# Fitting a minibinder to a Nannocystis acetyltransferase

How does a small helical protein grip a surface where oily side chains, charges and exposed backbone lie close together? Covering nonpolar groups is generally favorable, but each polar group taken out of water needs a new partner. That is the problem posed by this site on a RimJ/RimL family protein N-acetyltransferase from Nannocystis.

Target sequence: MTAARAPETLTTARLQGARITADDRPFYRALWQDPEVTRTLGGPRTLAQIDAKIDRLVAMWPDQGFGVYTLREGDVARGYAGLAPTAAGGHASVEILYGFAPAVWRRGLATEVAGALVHLALDVLALPEVCGFTWTENAGSRRVLERAGLIHRFDFVLADLPHRYYSLSRSSRD

Starting binder, 73 residues long: SVEADLDEAAELLPHIDDEPQGREAFRAFAEVEAAARERSGGRPSDEDRRLLRRFRIRLSLIYMWATGRDPFH

Modelled complex:
């Protein structure tokens, strides 16, 4: 049986991504302990929670052939970007994921990687659809999804917060 | 009180690393909600409802981050 597999690397204008490994642990520990990063995630995580999350993200790659890349600017880890299965919109789809250390916020990096993820999902992996969703009041995230070409489809409640659901299908790009 | 009960339930949040610990935390929260409803005759105060909602959001965000799953489906 042959499954679609994402490339070992994800390259954008400013960032070089490599599949997440256990060697990235110090970066993710710093990221998910950061109060600014975790303000919208329910607060800082413990090292045990972060380590367990890293293990699952690493395991995603052999299990399904796509996952999260750790993103570097030069040799410095700055964030992550990837694709993950989701059913949040009421049907099976694949969502774009990304996050950045505060030091590089507001430099347009999220938009840059979101575009790369859409291309990865629809053109490289030939998925029928890619999606993203965000809290309705998160104007920055809504702008990122829109600039990546995703189209607002409906609103829904997730984590007891109103969210906007965006998607783009491979066939509707025509 | 709702606040004291939530402080106790909050002790579970640092241990949520997969679905079983997340479900334990949701069960504990449901008990807090039920007790608040019972003590108030069906409608907790505005302040208590605000505290319950904030906790539920926090719990849901931790659960989804840890498991990748929607806790309500």

Every structure and binding outcome here is a computed prediction, with no laboratory measurement behind it.

The starting binder meets the target mainly through its third helix, with further contacts from its first helix and its loops. Each candidate makes one or two replacements in the incumbent, the best design so far, and is compared with it.

## Pro14→Gly and Ile62→Met

What happens when two binder residues become more flexible?

Prediction: The modelled interaction gets weaker. Position 14 still only grazes target Thr46 and Gln49, and Met62 rests against target Arg45 as isoleucine does. Binder Trp65 loses contact with target Ile50, but neither replacement can be blamed individually.

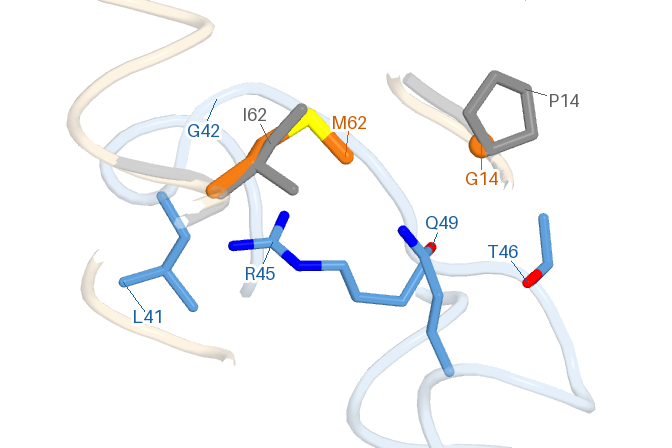
Pro14→Gly and Ile62→Met near target Gly42, Arg45, Thr46 and Gln49, with old side chains gray, new ones orange and target residues blue. Here and below, any dashes link polar atoms that lie close in one sampled model; the text counts only contacts that most of the models share.

## Phe26→Leu and Met64→Tyr

What if the second helix gives up an aromatic ring and the third receives one?

Prediction: This candidate scores above the incumbent, and both replacements carry forward. Position 26 has no lasting target contact either way. Tyr64 keeps methionine's contact with target Leu158 but not with Ala159.

Elsewhere, the backbone of binder Pro14 gains a hydrogen bond to target Thr46, while binder His73 settles against target Val157 and hydrogen-bonds to Asp160. These indirect gains may explain the result. Binder Trp65 again loses target Ile50, so that contact appears dispensable.

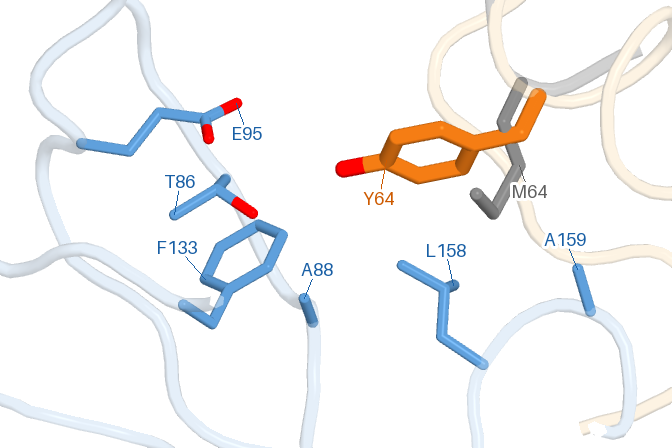
Met64→Tyr with target Phe133, Leu158 and Ala159.

## Asp17→Leu and Ser40→Ala

How does the binder respond when two polar side chains become nonpolar?

Prediction: It scores far below the incumbent and has no reliable placement on the target. In the incumbent, loop residue Asp17 lies against target Gln49 and Ala52 and makes a backbone hydrogen bond to target Arg56. Binder Ser40 has no steady target partner. This candidate cannot separate their effects.

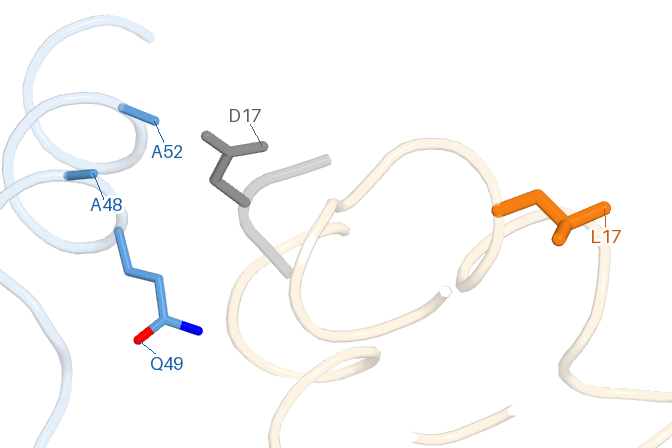
Asp17→Leu overlaid on the incumbent's pose, beside target Ala48, Gln49 and Ala52.

## Glu11→Val

Does it matter if valine replaces a first-helix glutamate that has no stable target contact?

Prediction: Predicted affinity decreases sharply, and the binding arrangement becomes uncertain. Direct contacts do not explain this. Valine branches close to the backbone and suits helices poorly, so it may disturb the binder's own structure.

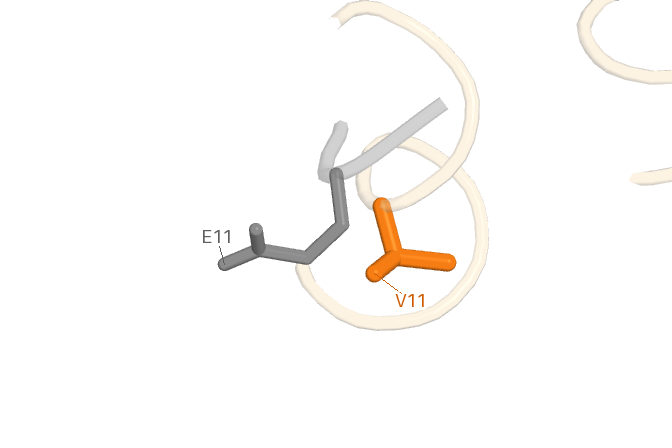
Glu11→Val overlaid on the incumbent's pose, with no target residue close enough to draw.

## Glu24→Arg

What does reversing a charge in the second helix do?

Prediction: The modelled interaction gets stronger, and Arg24 joins the incumbent. Neither side chain holds a contact with the target, so the interface offers no direct explanation. Long-range electrostatics or interactions within the binder could be responsible.

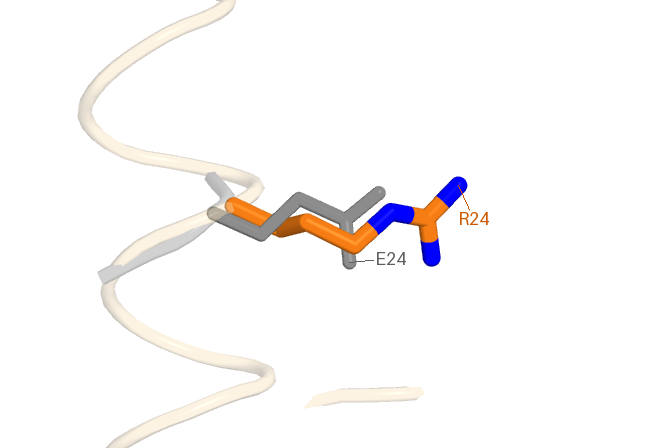
Glu24→Arg, with no target residue nearby.

## Asp17→Leu

How does leucine at position 17 fare as the only replacement?

Prediction: It is predicted to be very harmful, leaving no trustworthy pose. In this background, leucine alone is enough to cause the decline. Aspartate often stabilizes turns and helix starts, so the loop may be sensitive to its local chemistry.

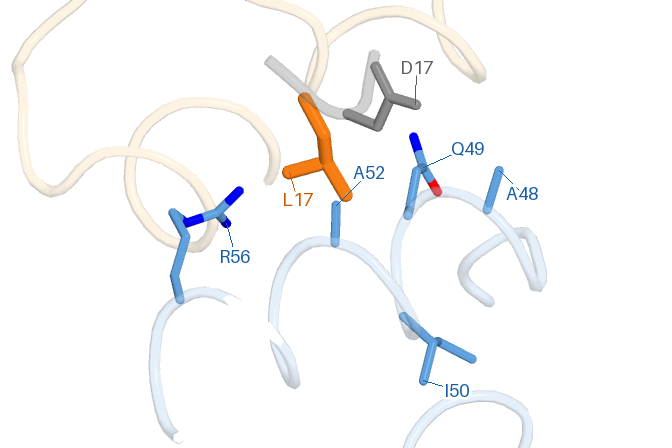
Asp17→Leu with target Ala48, Gln49, Ala52 and Arg56.

## Glu11→Val and Asp17→Leu

What follows when both of these acidic residues are replaced together?

Prediction: The pair scores far below the incumbent. The binder cannot be placed with confidence, so its new contacts are unknown. Each replacement is unfavorable alone, and neither rescues the other.

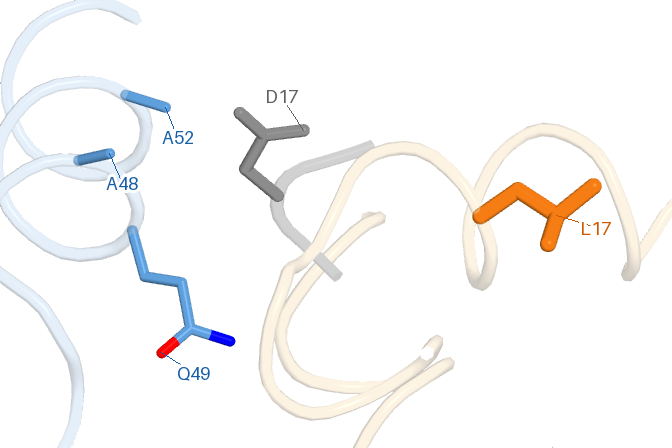
Asp17→Leu laid onto the incumbent's pose near target Ala48, Gln49 and Ala52.

## Pro44→Leu

What is the effect of exchanging a rigid loop proline for leucine?

Prediction: The replacement is predicted to be harmless, scoring about level with the incumbent, which keeps Pro44. Neither residue steadily engages the target, and this binder loop apparently tolerates losing the proline ring.

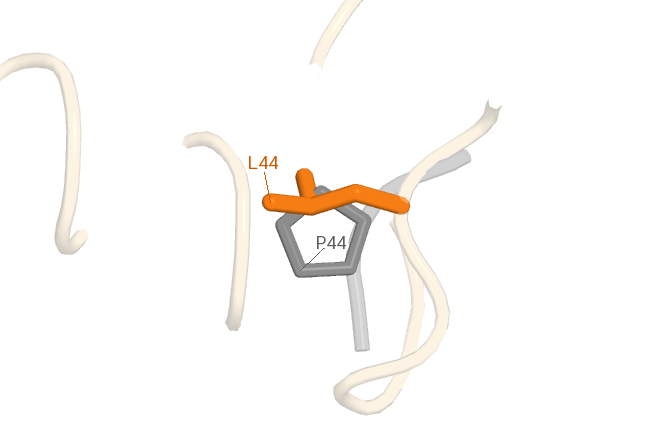
Pro44→Leu, with no target residue within drawing range.

## Asp17→Leu and Ala30→Asp

What if the charge removed from position 17 reappears in the second helix?

Prediction: The modelled interaction gets much weaker. Leu17 retains contact with target Gln49 and the backbone bond to target Arg56, but leaves Ala52. Binder Asp30, like the alanine, finds no lasting target partner.

Binder Pro14 loses its backbone hydrogen bonds to target Thr46 and Gln49, and binder Ile16 loses its own to Gln49. These losses plausibly outweigh a new contact between binder Tyr64 and target Phe133.

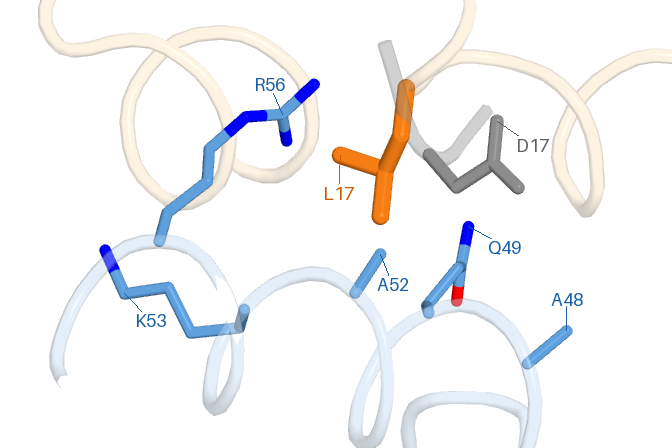
Asp17→Leu among target Gln49, Ala52, Lys53 and Arg56.

## Asp17→Leu and Ser40→Ala, with Arg24 present

How does this pair behave now that the binder carries Arg24?

Prediction: Predicted affinity again decreases steeply, with no dependable pose to inspect. The charge reversal at position 24 evidently does not compensate for this pair.

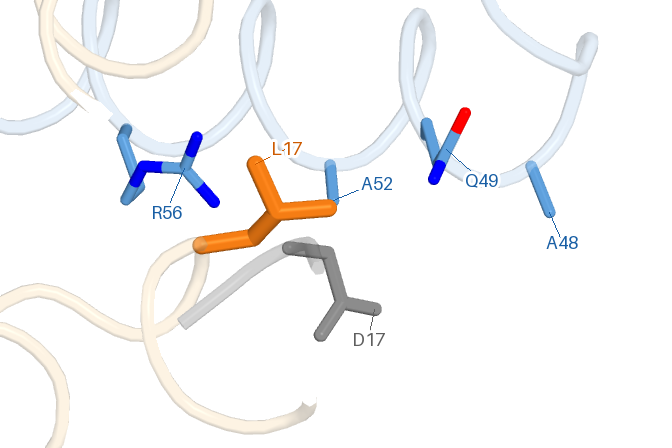
Asp17→Leu beside target Ala48, Gln49, Ala52 and Arg56.

## Leu13→Tyr and Ile62→Gln

What happens when two aliphatic positions receive polar groups?

Prediction: The candidate scores far below the incumbent, and its placement is unreliable. In the incumbent, Leu13 hydrogen-bonds through its backbone to target Gln49, while Ile62 only brushes target Leu41, Gly42, Arg45 and Gln49. The new side chains might upset helix packing, but these contacts do not settle the cause.

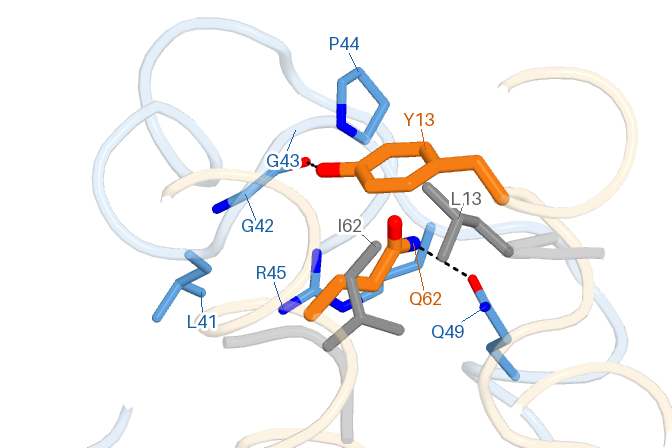
Leu13→Tyr and Ile62→Gln near target Leu41, Gly42, Arg45 and Gln49.

## Asp70→Glu

Does lengthening an acidic side chain in the binder's tail by one carbon make a difference?

Prediction: Predicted affinity decreases. Both residues lie against target Leu158, but only aspartate hydrogen-bonds to the backbone of target Ala159. Binder His73 also loses target Val157 and Asp160. Because the charge is unchanged, aspartate's shorter reach probably matters for positioning the tail.

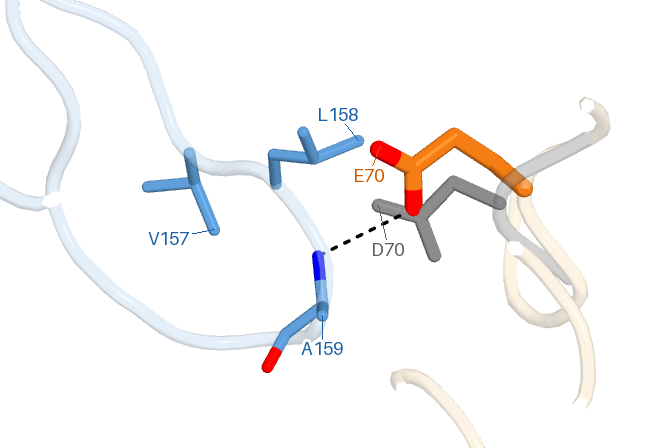
Asp70→Glu with target Val157, Leu158 and Ala159.

## Ser60→Leu and Ile62→Arg

How does the site respond to two larger side chains on the third helix?

Prediction: Together they are predicted to be very harmful, and no credible pose emerges. The incumbent's small Ser60 sits against target Ala159, and Ile62 lies near target Arg45. Crowding by leucine and repulsion between arginines are both possible, though neither is tested alone.

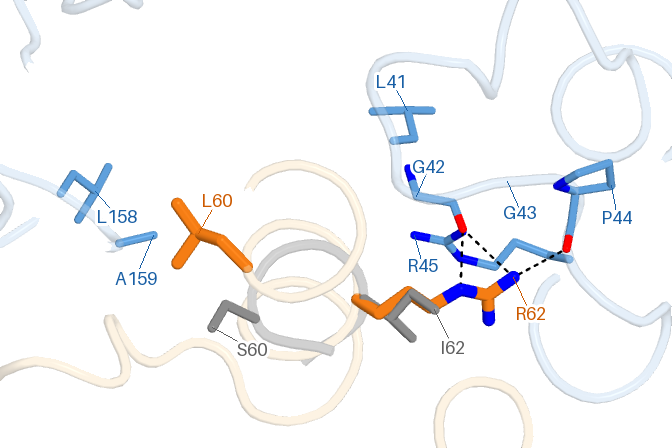
Ser60→Leu and Ile62→Arg with target Leu41, Arg45, Leu158 and Ala159.

## Asp70→Ile

What if position 70 offers target Leu158 a hydrophobic neighbor?

Prediction: The modelled interaction gets weaker. Ile70 touches target Ala88 as well as Leu158, and binder Tyr64 reaches target Phe133. However, the hydrogen bond to target Ala159 disappears, binder His73 releases target Val157 and Asp160, and binder Pro14 loses its bond to target Gln49. As with glutamate, the tail's polar contacts suffer, and extra packing does not seem to repay the loss.

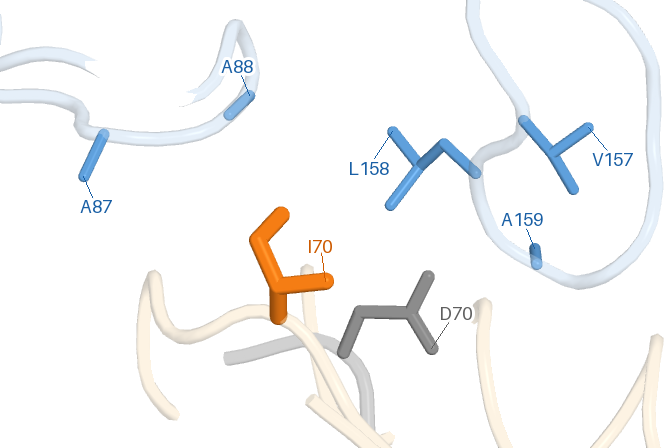
Asp70→Ile near target Ala88, Val157, Leu158 and Ala159.

## Pro14→Tyr and Trp65→Lys

What comes of placing tyrosine in the first helix and lysine in the third?

Prediction: Predicted affinity decreases greatly, and the pose is too uncertain to interpret. The incumbent's Trp65 nestles among target Trp32, Arg45, Gln49 and Lys53, while its Pro14 makes backbone bonds to target Thr46 and Gln49. Lysine would trade a broad ring for a positive charge near two others, a plausible penalty, although losing proline may also contribute.

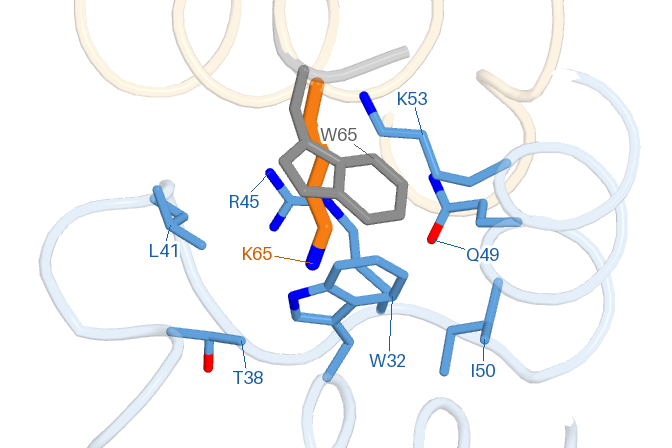
Trp65→Lys overlaid on the incumbent's pose among target Trp32, Arg45, Gln49 and Lys53.

## Asp17→Leu and Gln21→Thr

How does leucine at position 17 fare with threonine four residues along?

Prediction: The combination is predicted to be helpful and becomes the incumbent. Leu17 rests against target Ala48 and Gln49, whereas aspartate meets Gln49 and Ala52. The backbone bond to target Arg56 persists. Position 21, in the second helix, has no steady target contact before or after.

Leucine alone is very unfavorable in the same background, so Thr21 changes its effect, perhaps by helping to shape the adjoining loop. Threonine is never tested alone, so whether leucine adds anything remains unknown.

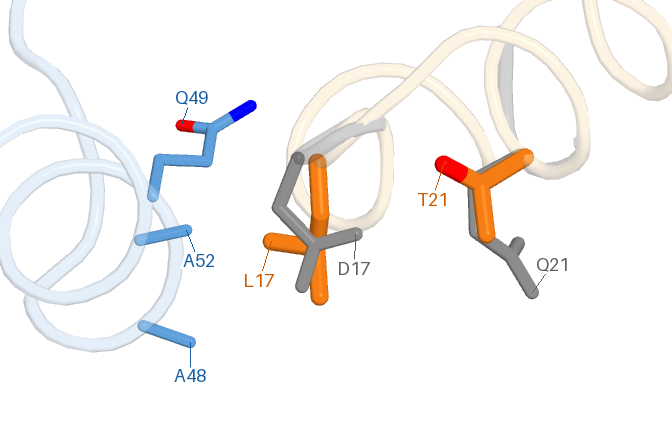
Asp17→Leu and Gln21→Thr with target Ala48, Gln49 and Ala52.

## Ser60→Lys and His73→Arg

What do two positive side chains do near target Asp160?

Prediction: This candidate scores far below the incumbent. Lys60 keeps serine's contact with target Ala159 and adds a salt bridge to Asp160. Arg73 lies against target Gly89, giving up histidine's contacts with Val157 and Asp160. The backbone bonds from binder Pro14 and Ile16 to the target also vanish, suggesting that the new salt bridge cannot offset the wider disruption.

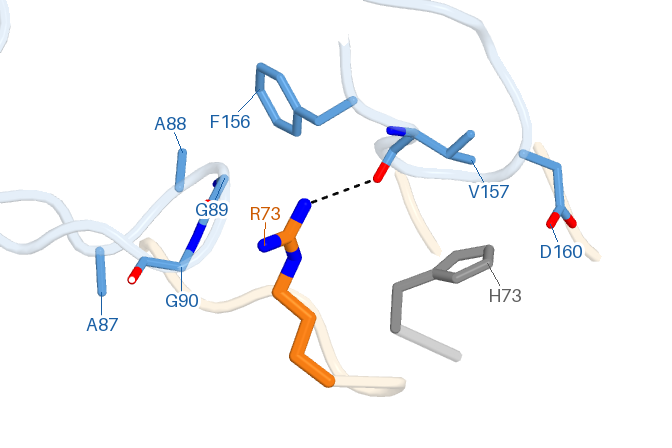
His73→Arg near target Gly89, Val157 and Asp160.

## What this target asks of a binder

The best design carries Asp17→Leu, Gln21→Thr, Glu24→Arg, Phe26→Leu and Met64→Tyr. It scores far above the starting binder, and its interface is predicted with confidence.

Final sequence: SVEADLDEAAELLPHILDEPTGRRALRAFAEVEAAARERSGGRPSDEDRRLLRRFRIRLSLIYYWATGRDPFH

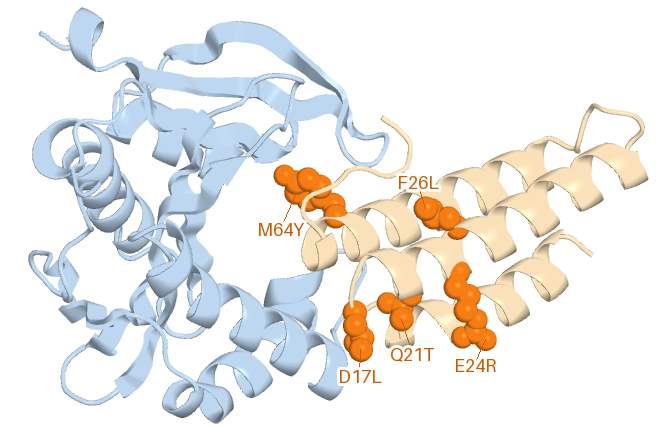
The final complex, with the target pale blue, the binder pale orange and side chains that differ from the start as orange spheres.

The predictions favor a largely nonpolar face on the binder's third helix. Its Trp65 sits among target Trp32, Arg45, Gln49 and Lys53, and its Leu61 covers target Leu41, Gly42 and Ala159. Binder Ile57, Ile62 and Tyr64 meet target Leu161, Arg45 and Leu158 respectively, and the binder's small Ser60 fits against target Ala159. Arginines border this face: binder Arg53 and Arg56 engage target Asp160, and binder Arg58 bonds to the backbone of target Gly42. None of these positions is tested alone.

Hydrogen bonds appear to secure the flanks. The backbones of binder Leu13, Pro14 and Ile16 engage target Gln49, while those of binder Leu17 and Ala66 engage target Arg56. In the tail, the predictions favor a short acid at position 70 and histidine at 73, facing target Val157 through Asp160.

The predictions disfavor trading these hydrogen bonds for extra packing or a salt bridge. They also disfavor binder Val11, and the tested pairs that enlarge Ser60 or replace Ile62 or Trp65. Positions away from the interface count too: among these candidates, binder Leu17 is favored only when Thr21 accompanies it.